Interviewer: The target is a DUF3310 domain-containing protein: MGGEHYRSPVQHWDYVELNGLRYTEGCATKYATRNRKKHEDPRQDLEKAIHYVEKVQDLYRNGVLLPRSAPVAITPDAFAAANGLTEDEAEVVRLLTFWESDPELTAALNLLRKMIEEVGA

The starting nanobody, numbered sequentially like the target, is: QVQLVESGGGSVQAGGSLRLSCAASGSTPNLSRQGWYRQAPGKQRELVAAIFRAGVTVYADFVKGRFTISRDNAKNTVYLQMNSLKPEDTAVYYCKARQDGVSVGESVAEYWGQGTQVTVSS

The predicted pose of the binder on its target:
């Protein structure tokens, strides 16, 4: 647990609550961006992020979850800048905040898998 | 403000190719998502392809490898190369760009082009 993670001017829970992200999107973005600020194995967090994106995709395919249409209070790029996210991390946040279609969720999964491979390199 | 100007639409026989262009001009080249949508008469507007700021591309399932989205950052232009066109591809094609504010308190802006007609005859 890092105190400086909670002292960011835009914390992840602010991002979720103010933008109206659903539980699964919130968890996916949390784990996709948490790994760089902890001493734990980053692959474990990225695997959790994948799990939650797969759940978003499953709910969408079963007609349970529809894409969000509400405007955001905090943009992905503002969140990324405030938290020093890498380009790939920011892209995951963009995809999960604004996804409109199944292929966008698949693209998020592929990007997260690429990020896991890069940790091992 | 961002202005989007589409070009490259027209009529073509089935099996043909067209290349759509969407030039962006205005206050910023830093767009978080750029893409193409289409709308056929009596149907809802649907995503065709998108390219994100870090270079991720997505395609609708109906594209099946026939279309390719690309971006020339120097010209602030996004292209849609459409090959193996079918009559069901007939629609108005719209360019869309999303601009994310990078500071807290700045909002998202979305911009649409005017649309360009693509007609594929059998």
């Amino acid at each position: 647990m890092g105190g400086e993670h909670y002292r960011s001017p835009v914390q992840h829970w602010d991002y979720v609550e103010l933008n109206g992200l659903r539980y699964t999107e919130g968890c996916a973005t949390k784990y996709a961006t948490r790994n760089r600020k902890k001493h734990e194995d980053p692959r474990q967090d990225l695997e959790k992020a994948i799990h939650y994106v797969e759940k978003v995709q499953d709910l969408y395919r079963n007609g349970v979850l529809l894409p969000r249409s509400a405007p955001v209070a905090i943009t992905p790029d503002a969140f990324a800048a405030a938290n020093g996210l890498t380009e790939d991390e920011a892209e995951v946040v963009r995809l999960l905040t604004f996804w409109e279609s199944d292929p966008e969720l698949t693209a998020a999964l592929n990007l997260l898998r690429k990020m896991i491979e890069e940790v091992g390199a | 403000q961002v202005q989007l100007v589409e070009s490259g639409g027209g009529s073509v026989q089935a099996g043909g190719s067209l290349r759509l262009s969407c030039a962006a001009s205005g206050s910023t080249p830093n767009l978080s998502r750029q893409g193409w949508y289409r709308q056929a008469p009596g149907k809802q507007r649907e995503l065709v392809a998108a390219i994100f700021r870090a270079g991720v591309t997505v395609y609708a399932d109906f594209v099946k490898g026939r279309f390719t989205i690309s971006r020339d950052n120097a010209k602030n232009t996004v292209y849609l190369q459409m090959n193996s066109l079918k009559p069901e591809d007939t629609a108005v094609y719209y360019c869309k760009a999303r601009q994310d504010g990078v500071s807290v308190g700045e909002s998202v802006a979305e911009y649409w082009g005017q649309g360009t007609q693509v007609t594929v005859s059998s």

Designer: Every structure and outcome here is computed rather than measured.

Interviewer: The first variant changes arginine 53 to serine and aspartate 100 to proline. Both original residues touch target Asp77, the arginine through a salt bridge. Good or bad for binding?

Designer: Very bad, by prediction. No reliable pose emerges, perhaps because the bridge disappears or proline constrains CDR3.

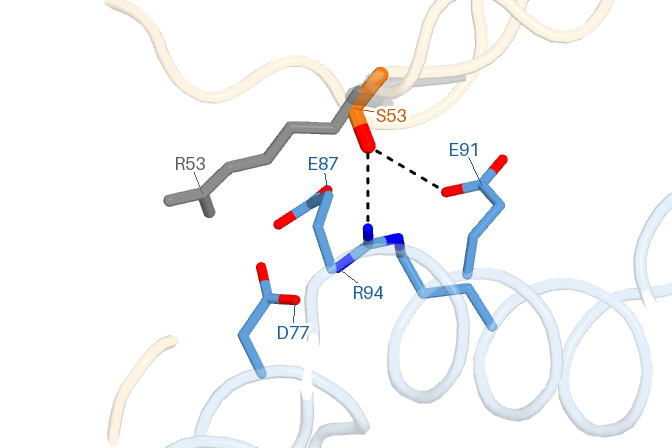
Arginine 53 (gray) to serine (orange), near target Asp77 and Arg94 (blue). In every panel, a dashed line is a polar contact in that particular model; the description keeps to bonds found in a majority of the models.

Interviewer: Next come phenylalanine 52 to tyrosine and glutamine 99 to aspartate. The ring rests against target Glu91 and Leu95; the glutamine has no lasting contact. Is this a stronger binder than the start?

Designer: Yes, predicted stronger, and it becomes the current lead. Tyrosine adds packing against target Arg94 and a hydrogen bond to Glu104. Its hydroxyl plausibly helps, though neither replacement is isolated.

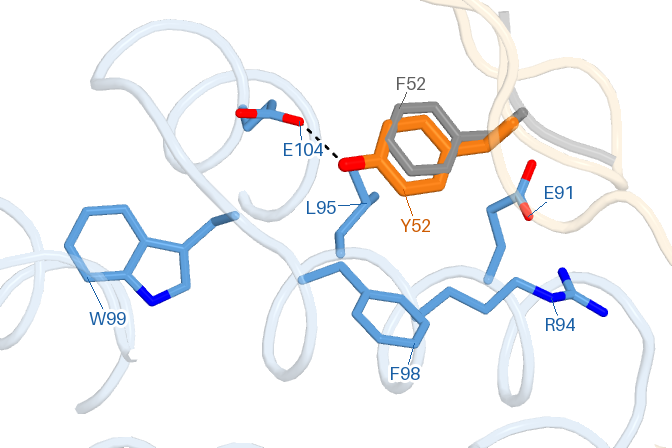
Phenylalanine 52 to tyrosine, near target Arg94, Leu95 and Glu104.

Interviewer: Take alanine 54 to asparagine and glutamate 106 to aspartate. The alanine's backbone hydrogen-bonds to target Glu91; the glutamate grazes target Ala73 and Thr75. Which way would binding move?

Designer: Sharply downward in the prediction, with no settled pose. Asparagine may crowd this close approach.

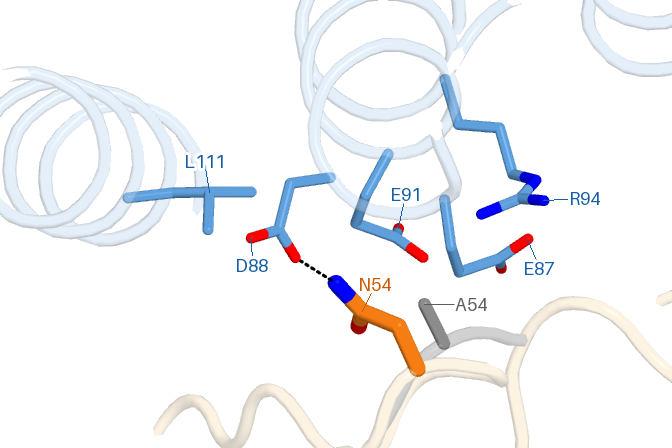
Alanine 54 to asparagine, near target Glu87 and Glu91.

Interviewer: How does glutamate 106 to aspartate fare alongside arginine 98 to glycine, when that arginine lies against target Phe98?

Designer: It is predicted to fare better, and both carry forward. Glycine makes no lasting contact, while binder Arg33 gains target Phe98 but loses its salt bridges. These contacts don't explain the gain.

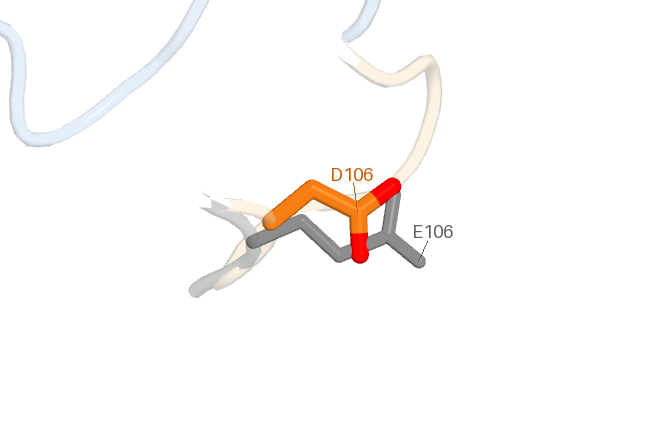
Glutamate 106 to aspartate, with no target residue close enough to draw.

Interviewer: Now tyrosine 59 to isoleucine, aspartate 100 to alanine and valine 102 to serine. The aspartate touches target Thr75 and Phe98, near Asp77; the others only brush the surface. What would you expect for binding?

Designer: Probably stronger, making this the current lead. The new side chains contribute little contact, but binder Ser32 now meets target Arg94 and Phe98. Removing an acid beside target Asp77 may relieve repulsion.

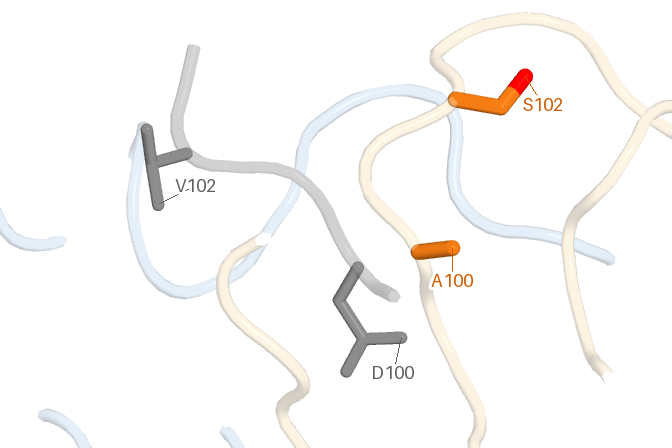
Aspartate 100 to alanine and valine 102 to serine, with the old binder overlaid on the new pose.

Interviewer: Consider asparagine 30 to aspartate, arginine 33 to tyrosine and aspartate 99 to glutamate. On the target, the asparagine grazes Asp77, the arginine again bridges Glu100 and Glu104, and the aspartate touches Thr75 and Phe98. A step backward?

Designer: Yes, predicted binding worsens greatly, without a dependable pose. Tyrosine cannot replace those salt bridges, which may contribute.

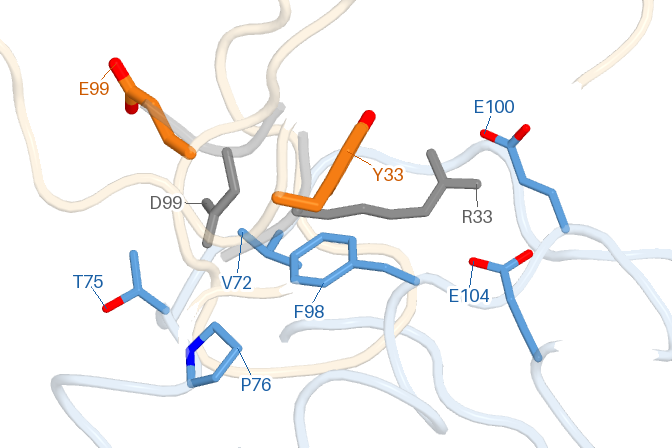
Aspartate 99 to glutamate and arginine 33 to tyrosine, overlaid on the earlier pose near target Phe98, Glu100 and Glu104.

Interviewer: Try arginine 53 to tryptophan and valine 56 to phenylalanine. The arginine pairs with target Asp77; the valine sits against target Glu91 and Leu95. Good or bad?

Designer: Very bad, with no convincing predicted complex. Lost charge pairing and aromatic bulk are both suspects.

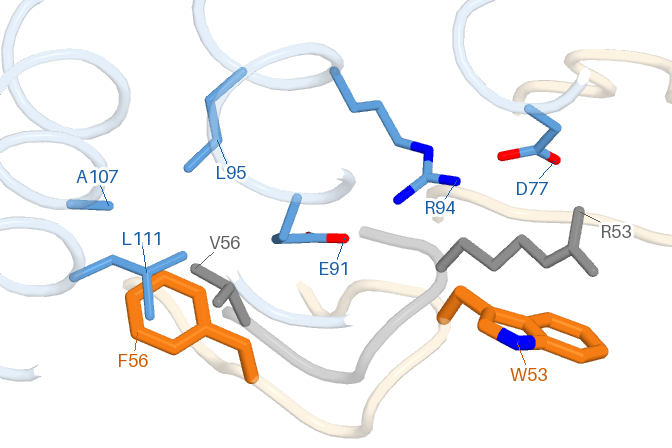
Arginine 53 to tryptophan and valine 56 to phenylalanine, near target Asp77, Glu91 and Leu95.

Interviewer: What about lysine 96 to threonine, glycine 101 to proline and glycine 105 to glutamine? The lysine bridges target Glu100, while the glycines scarcely engage. A stronger binder?

Designer: No, predicted far weaker, and its placement is uncertain. Losing the bridge or stiffening the loop could be responsible.

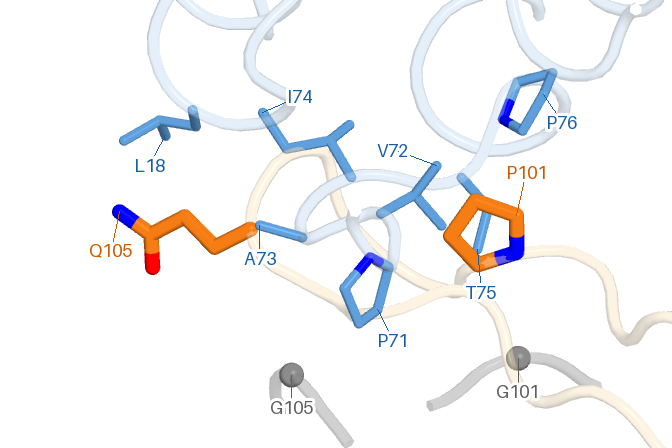
Glycine 101 to proline and glycine 105 to glutamine, overlaid on the earlier pose near target Ala73 and Thr75.

Interviewer: Next are tyrosine 52 to phenylalanine, alanine 54 to leucine and glutamate 110 to aspartate. The tyrosine hydrogen-bonds to target Glu104, the alanine nestles against target Glu87 and Glu91, and the glutamate has no regular partner. Where does binding go?

Designer: Steeply downward, as modelled, with no reliable pose. The missing hydroxyl or leucine's bulk may be to blame.

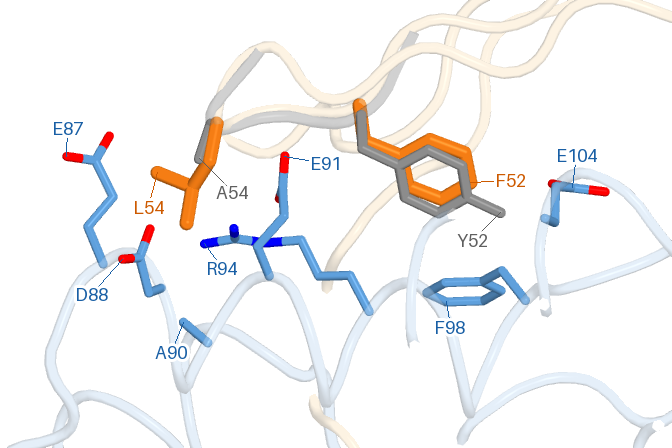
Tyrosine 52 to phenylalanine and alanine 54 to leucine, overlaid on the earlier pose near target Glu87, Glu91 and Glu104.

Interviewer: Take valine 56 to threonine, glycine 98 to arginine and serine 103 to glycine. Only the valine holds steady contacts, with target Glu91 and Leu95. How does this variant fare?

Designer: Better, by prediction, and it becomes the current lead. Threonine, similar in shape to valine, keeps the packing and adds a hydrogen bond to target Glu91. Arginine reaches target Phe98 and the Ala70 backbone, while glycine skims target Ala73 and Thr75. Either new hydrogen bond could help, although an earlier variant improved while losing this arginine.

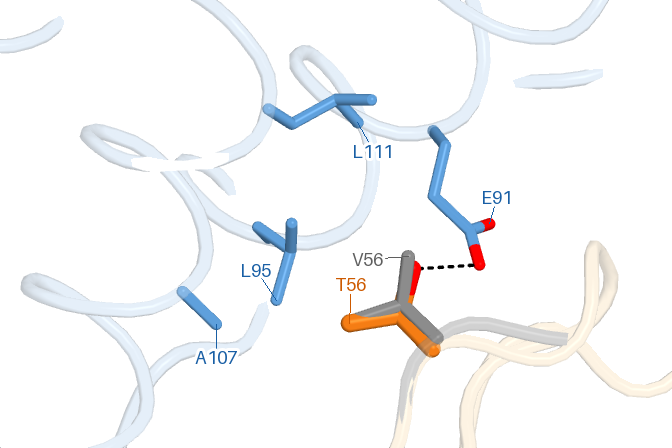
Valine 56 to threonine, near target Glu91 and Leu95.

Interviewer: Now glycine 101 to methionine, glycine 105 to glutamate and alanine 109 to glutamate. These positions respectively graze target Thr75, hydrogen-bond to its Ala73 backbone and touch its Pro71. What do you expect for binding?

Designer: Probably weaker. Methionine still only grazes, and neither glutamate holds a contact, suggesting a looser grip on this target loop.

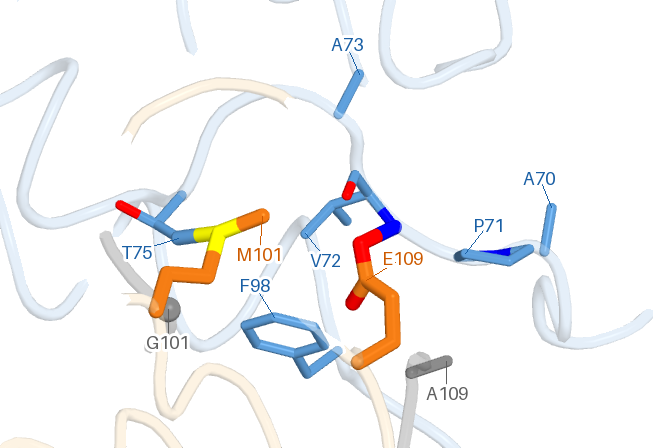
Alanine 109 to glutamate and glycine 101 to methionine, near target Pro71 and Thr75.

Interviewer: Would asparagine 30 to aspartate and glycine 101 to aspartate be a step backward? The originals lightly touch target Asp77 and Thr75, respectively.

Designer: Yes, modelled binding worsens. Both contacts stay marginal, but extra negative charge near target Asp77 may be unfavorable.

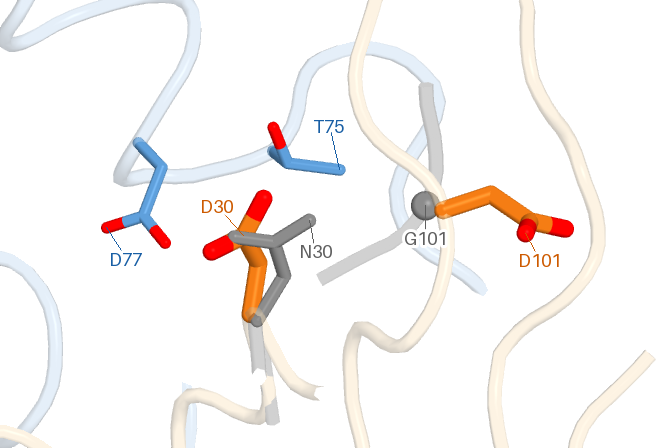
Glycine 101 to aspartate and asparagine 30 to aspartate, near target Thr75 and Asp77.

Interviewer: Consider valine 58 to phenylalanine and glycine 103 to threonine. The valine rests on target Pro103 and Glu104; the glycine skims target Ala73 and Thr75. Good or bad?

Designer: Predicted to be very bad, with no settled pose. The ring may not fit, or CDR3 may miss glycine's flexibility.

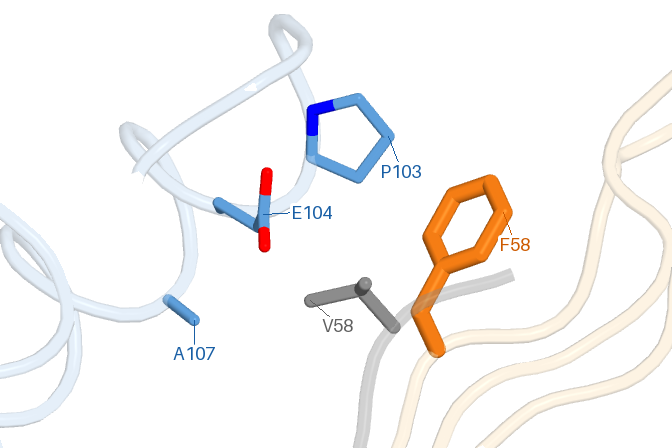
Valine 58 to phenylalanine, near target Pro103 and Glu104.

Interviewer: Try tyrosine 52 to histidine, arginine 53 to histidine and glycine 55 to tyrosine. Their polar partners on the target are Glu104, Asp77 and Glu91, respectively. Is this stronger?

Designer: No, far weaker by prediction, without a trustworthy complex. Histidine is shorter than either original and mostly neutral, so it may miss both partners, while the new tyrosine could strain the turn.

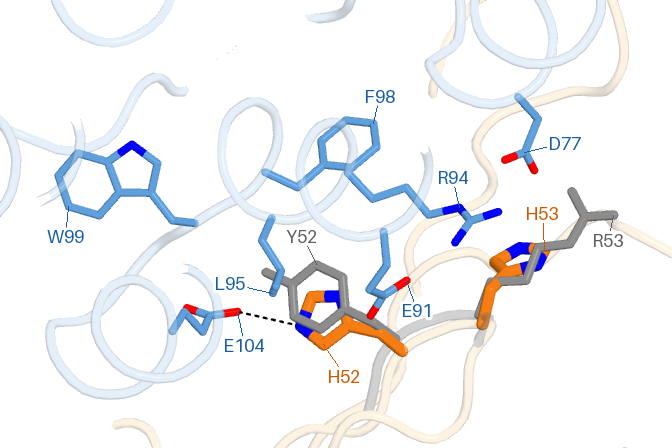
Tyrosine 52 to histidine and arginine 53 to histidine, near target Asp77, Arg94 and Glu104.

Interviewer: Next, tyrosine 52 to phenylalanine, isoleucine 59 to leucine and serine 107 to tyrosine. The first hydrogen-bonds to target Glu104; the others brush target Pro103 and Pro71. Which direction does binding take?

Designer: Far downward in the prediction, with placement uncertain. Removing that hydroxyl again accompanies a large loss, which is suggestive, though it never changes alone.

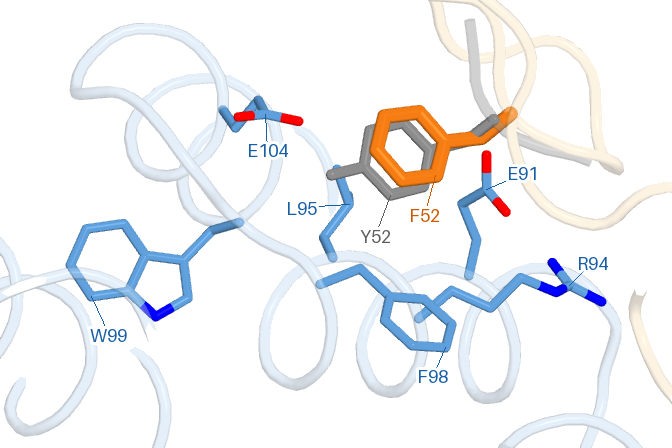
Tyrosine 52 to phenylalanine, near target Leu95 and Glu104.

Interviewer: How do arginine 53 to lysine and glycine 105 to glutamine fare? The originals hold target Asp77 and the Ala73 backbone.

Designer: About equally, as computed, so the current lead stays. Lysine keeps the salt bridge, suggesting that positive charge is what matters there. Glutamine loses the backbone bond without evident net cost.

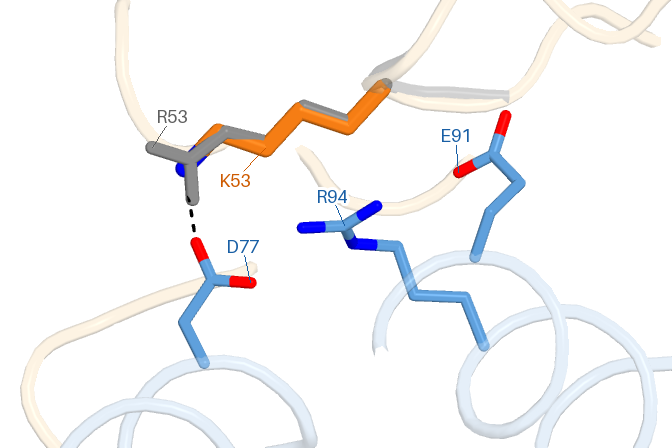
Arginine 53 to lysine, near target Asp77 and Arg94.

Interviewer: Take arginine 53 to glutamine and alanine 54 to histidine. The arginine bridges target Asp77; the alanine meets target Glu87 and Glu91. What should that do to binding?

Designer: I expect it to weaken greatly. Histidine hydrogen-bonds to target Glu87 and Arg94, but the salt bridge and the backbone bond to target Glu91 vanish. The new bonds apparently cannot compensate.

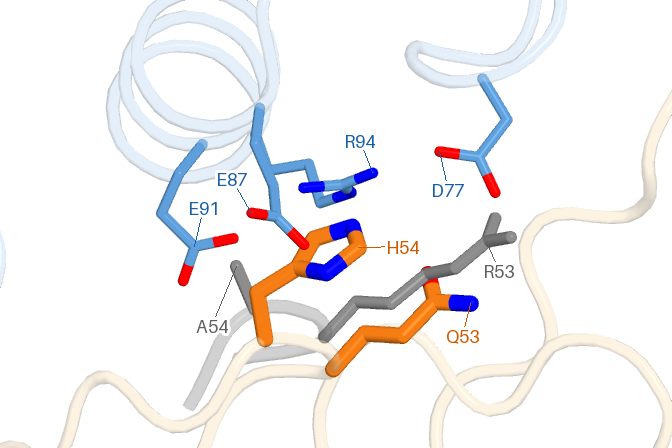
Alanine 54 to histidine and arginine 53 to glutamine, near target Asp77, Glu87 and Arg94.

Interviewer: Now tyrosine 52 to leucine, glycine 55 to arginine and valine 58 to isoleucine. The tyrosine and valine meet target Glu104, and the glycine's backbone holds target Glu91. A step backward?

Designer: Yes, a large predicted one, with no dependable pose. Losing the ring and enlarging its neighbors may spoil CDR2's fit.

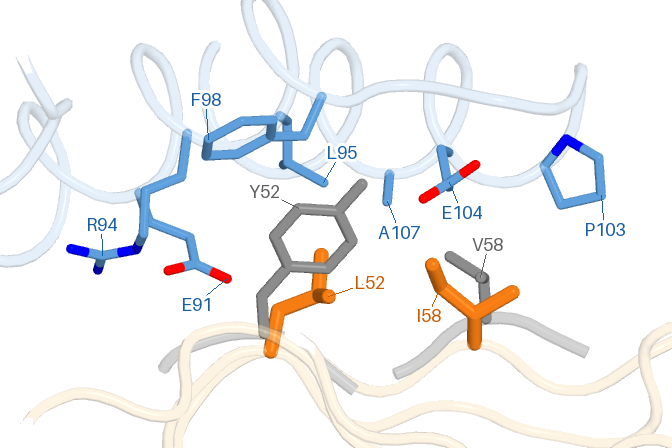
Tyrosine 52 to leucine and valine 58 to isoleucine, near target Leu95, Pro103 and Glu104.

Interviewer: Which design is best overall?

Designer: The current lead, predicted to bind far better than the start. It carries Tyr52, Thr56, Ile59, Asp99, Ala100, Ser102, Gly103 and Asp106, with Arg98 restored: QVQLVESGGGSVQAGGSLRLSCAASGSTPNLSRQGWYRQAPGKQRELVAAIYRAGTTVIADFVKGRFTISRDNAKNTVYLQMNSLKPEDTAVYYCKARDAGSGVGDSVAEYWGQGTQVTVSS

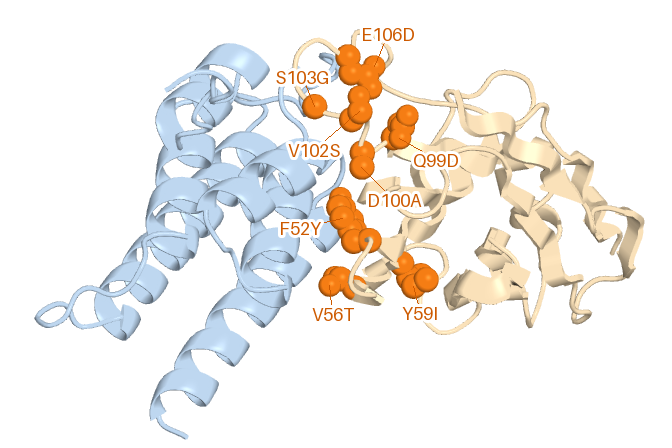
The final complex, with the target pale blue, the binder pale orange and changed side chains as orange spheres.

Interviewer: What does this target want from a binder?

Designer: The predictions favor positive side chains facing its acids: binder Arg33 at target Glu100 and Glu104, binder Lys96 at target Glu100, and arginine or lysine at binder position 53 for target Asp77.

They also favor a snug CDR2. Binder Tyr52 and Thr56 offer hydroxyls to target Glu104 and Glu91, the small binder Ala54 and Gly55 present their backbones to target Glu91, and binder Val58 rests on target Pro103. In CDR3, Arg98 and Ala109 meet target Phe98 and Pro71.

Because replacements come in groups, individual roles remain inferences. Still, the predictions discourage bulk at binder positions 54 to 56 and 58, new prolines in CDR3, lost positive charges at the salt bridges, and added acids near target Asp77.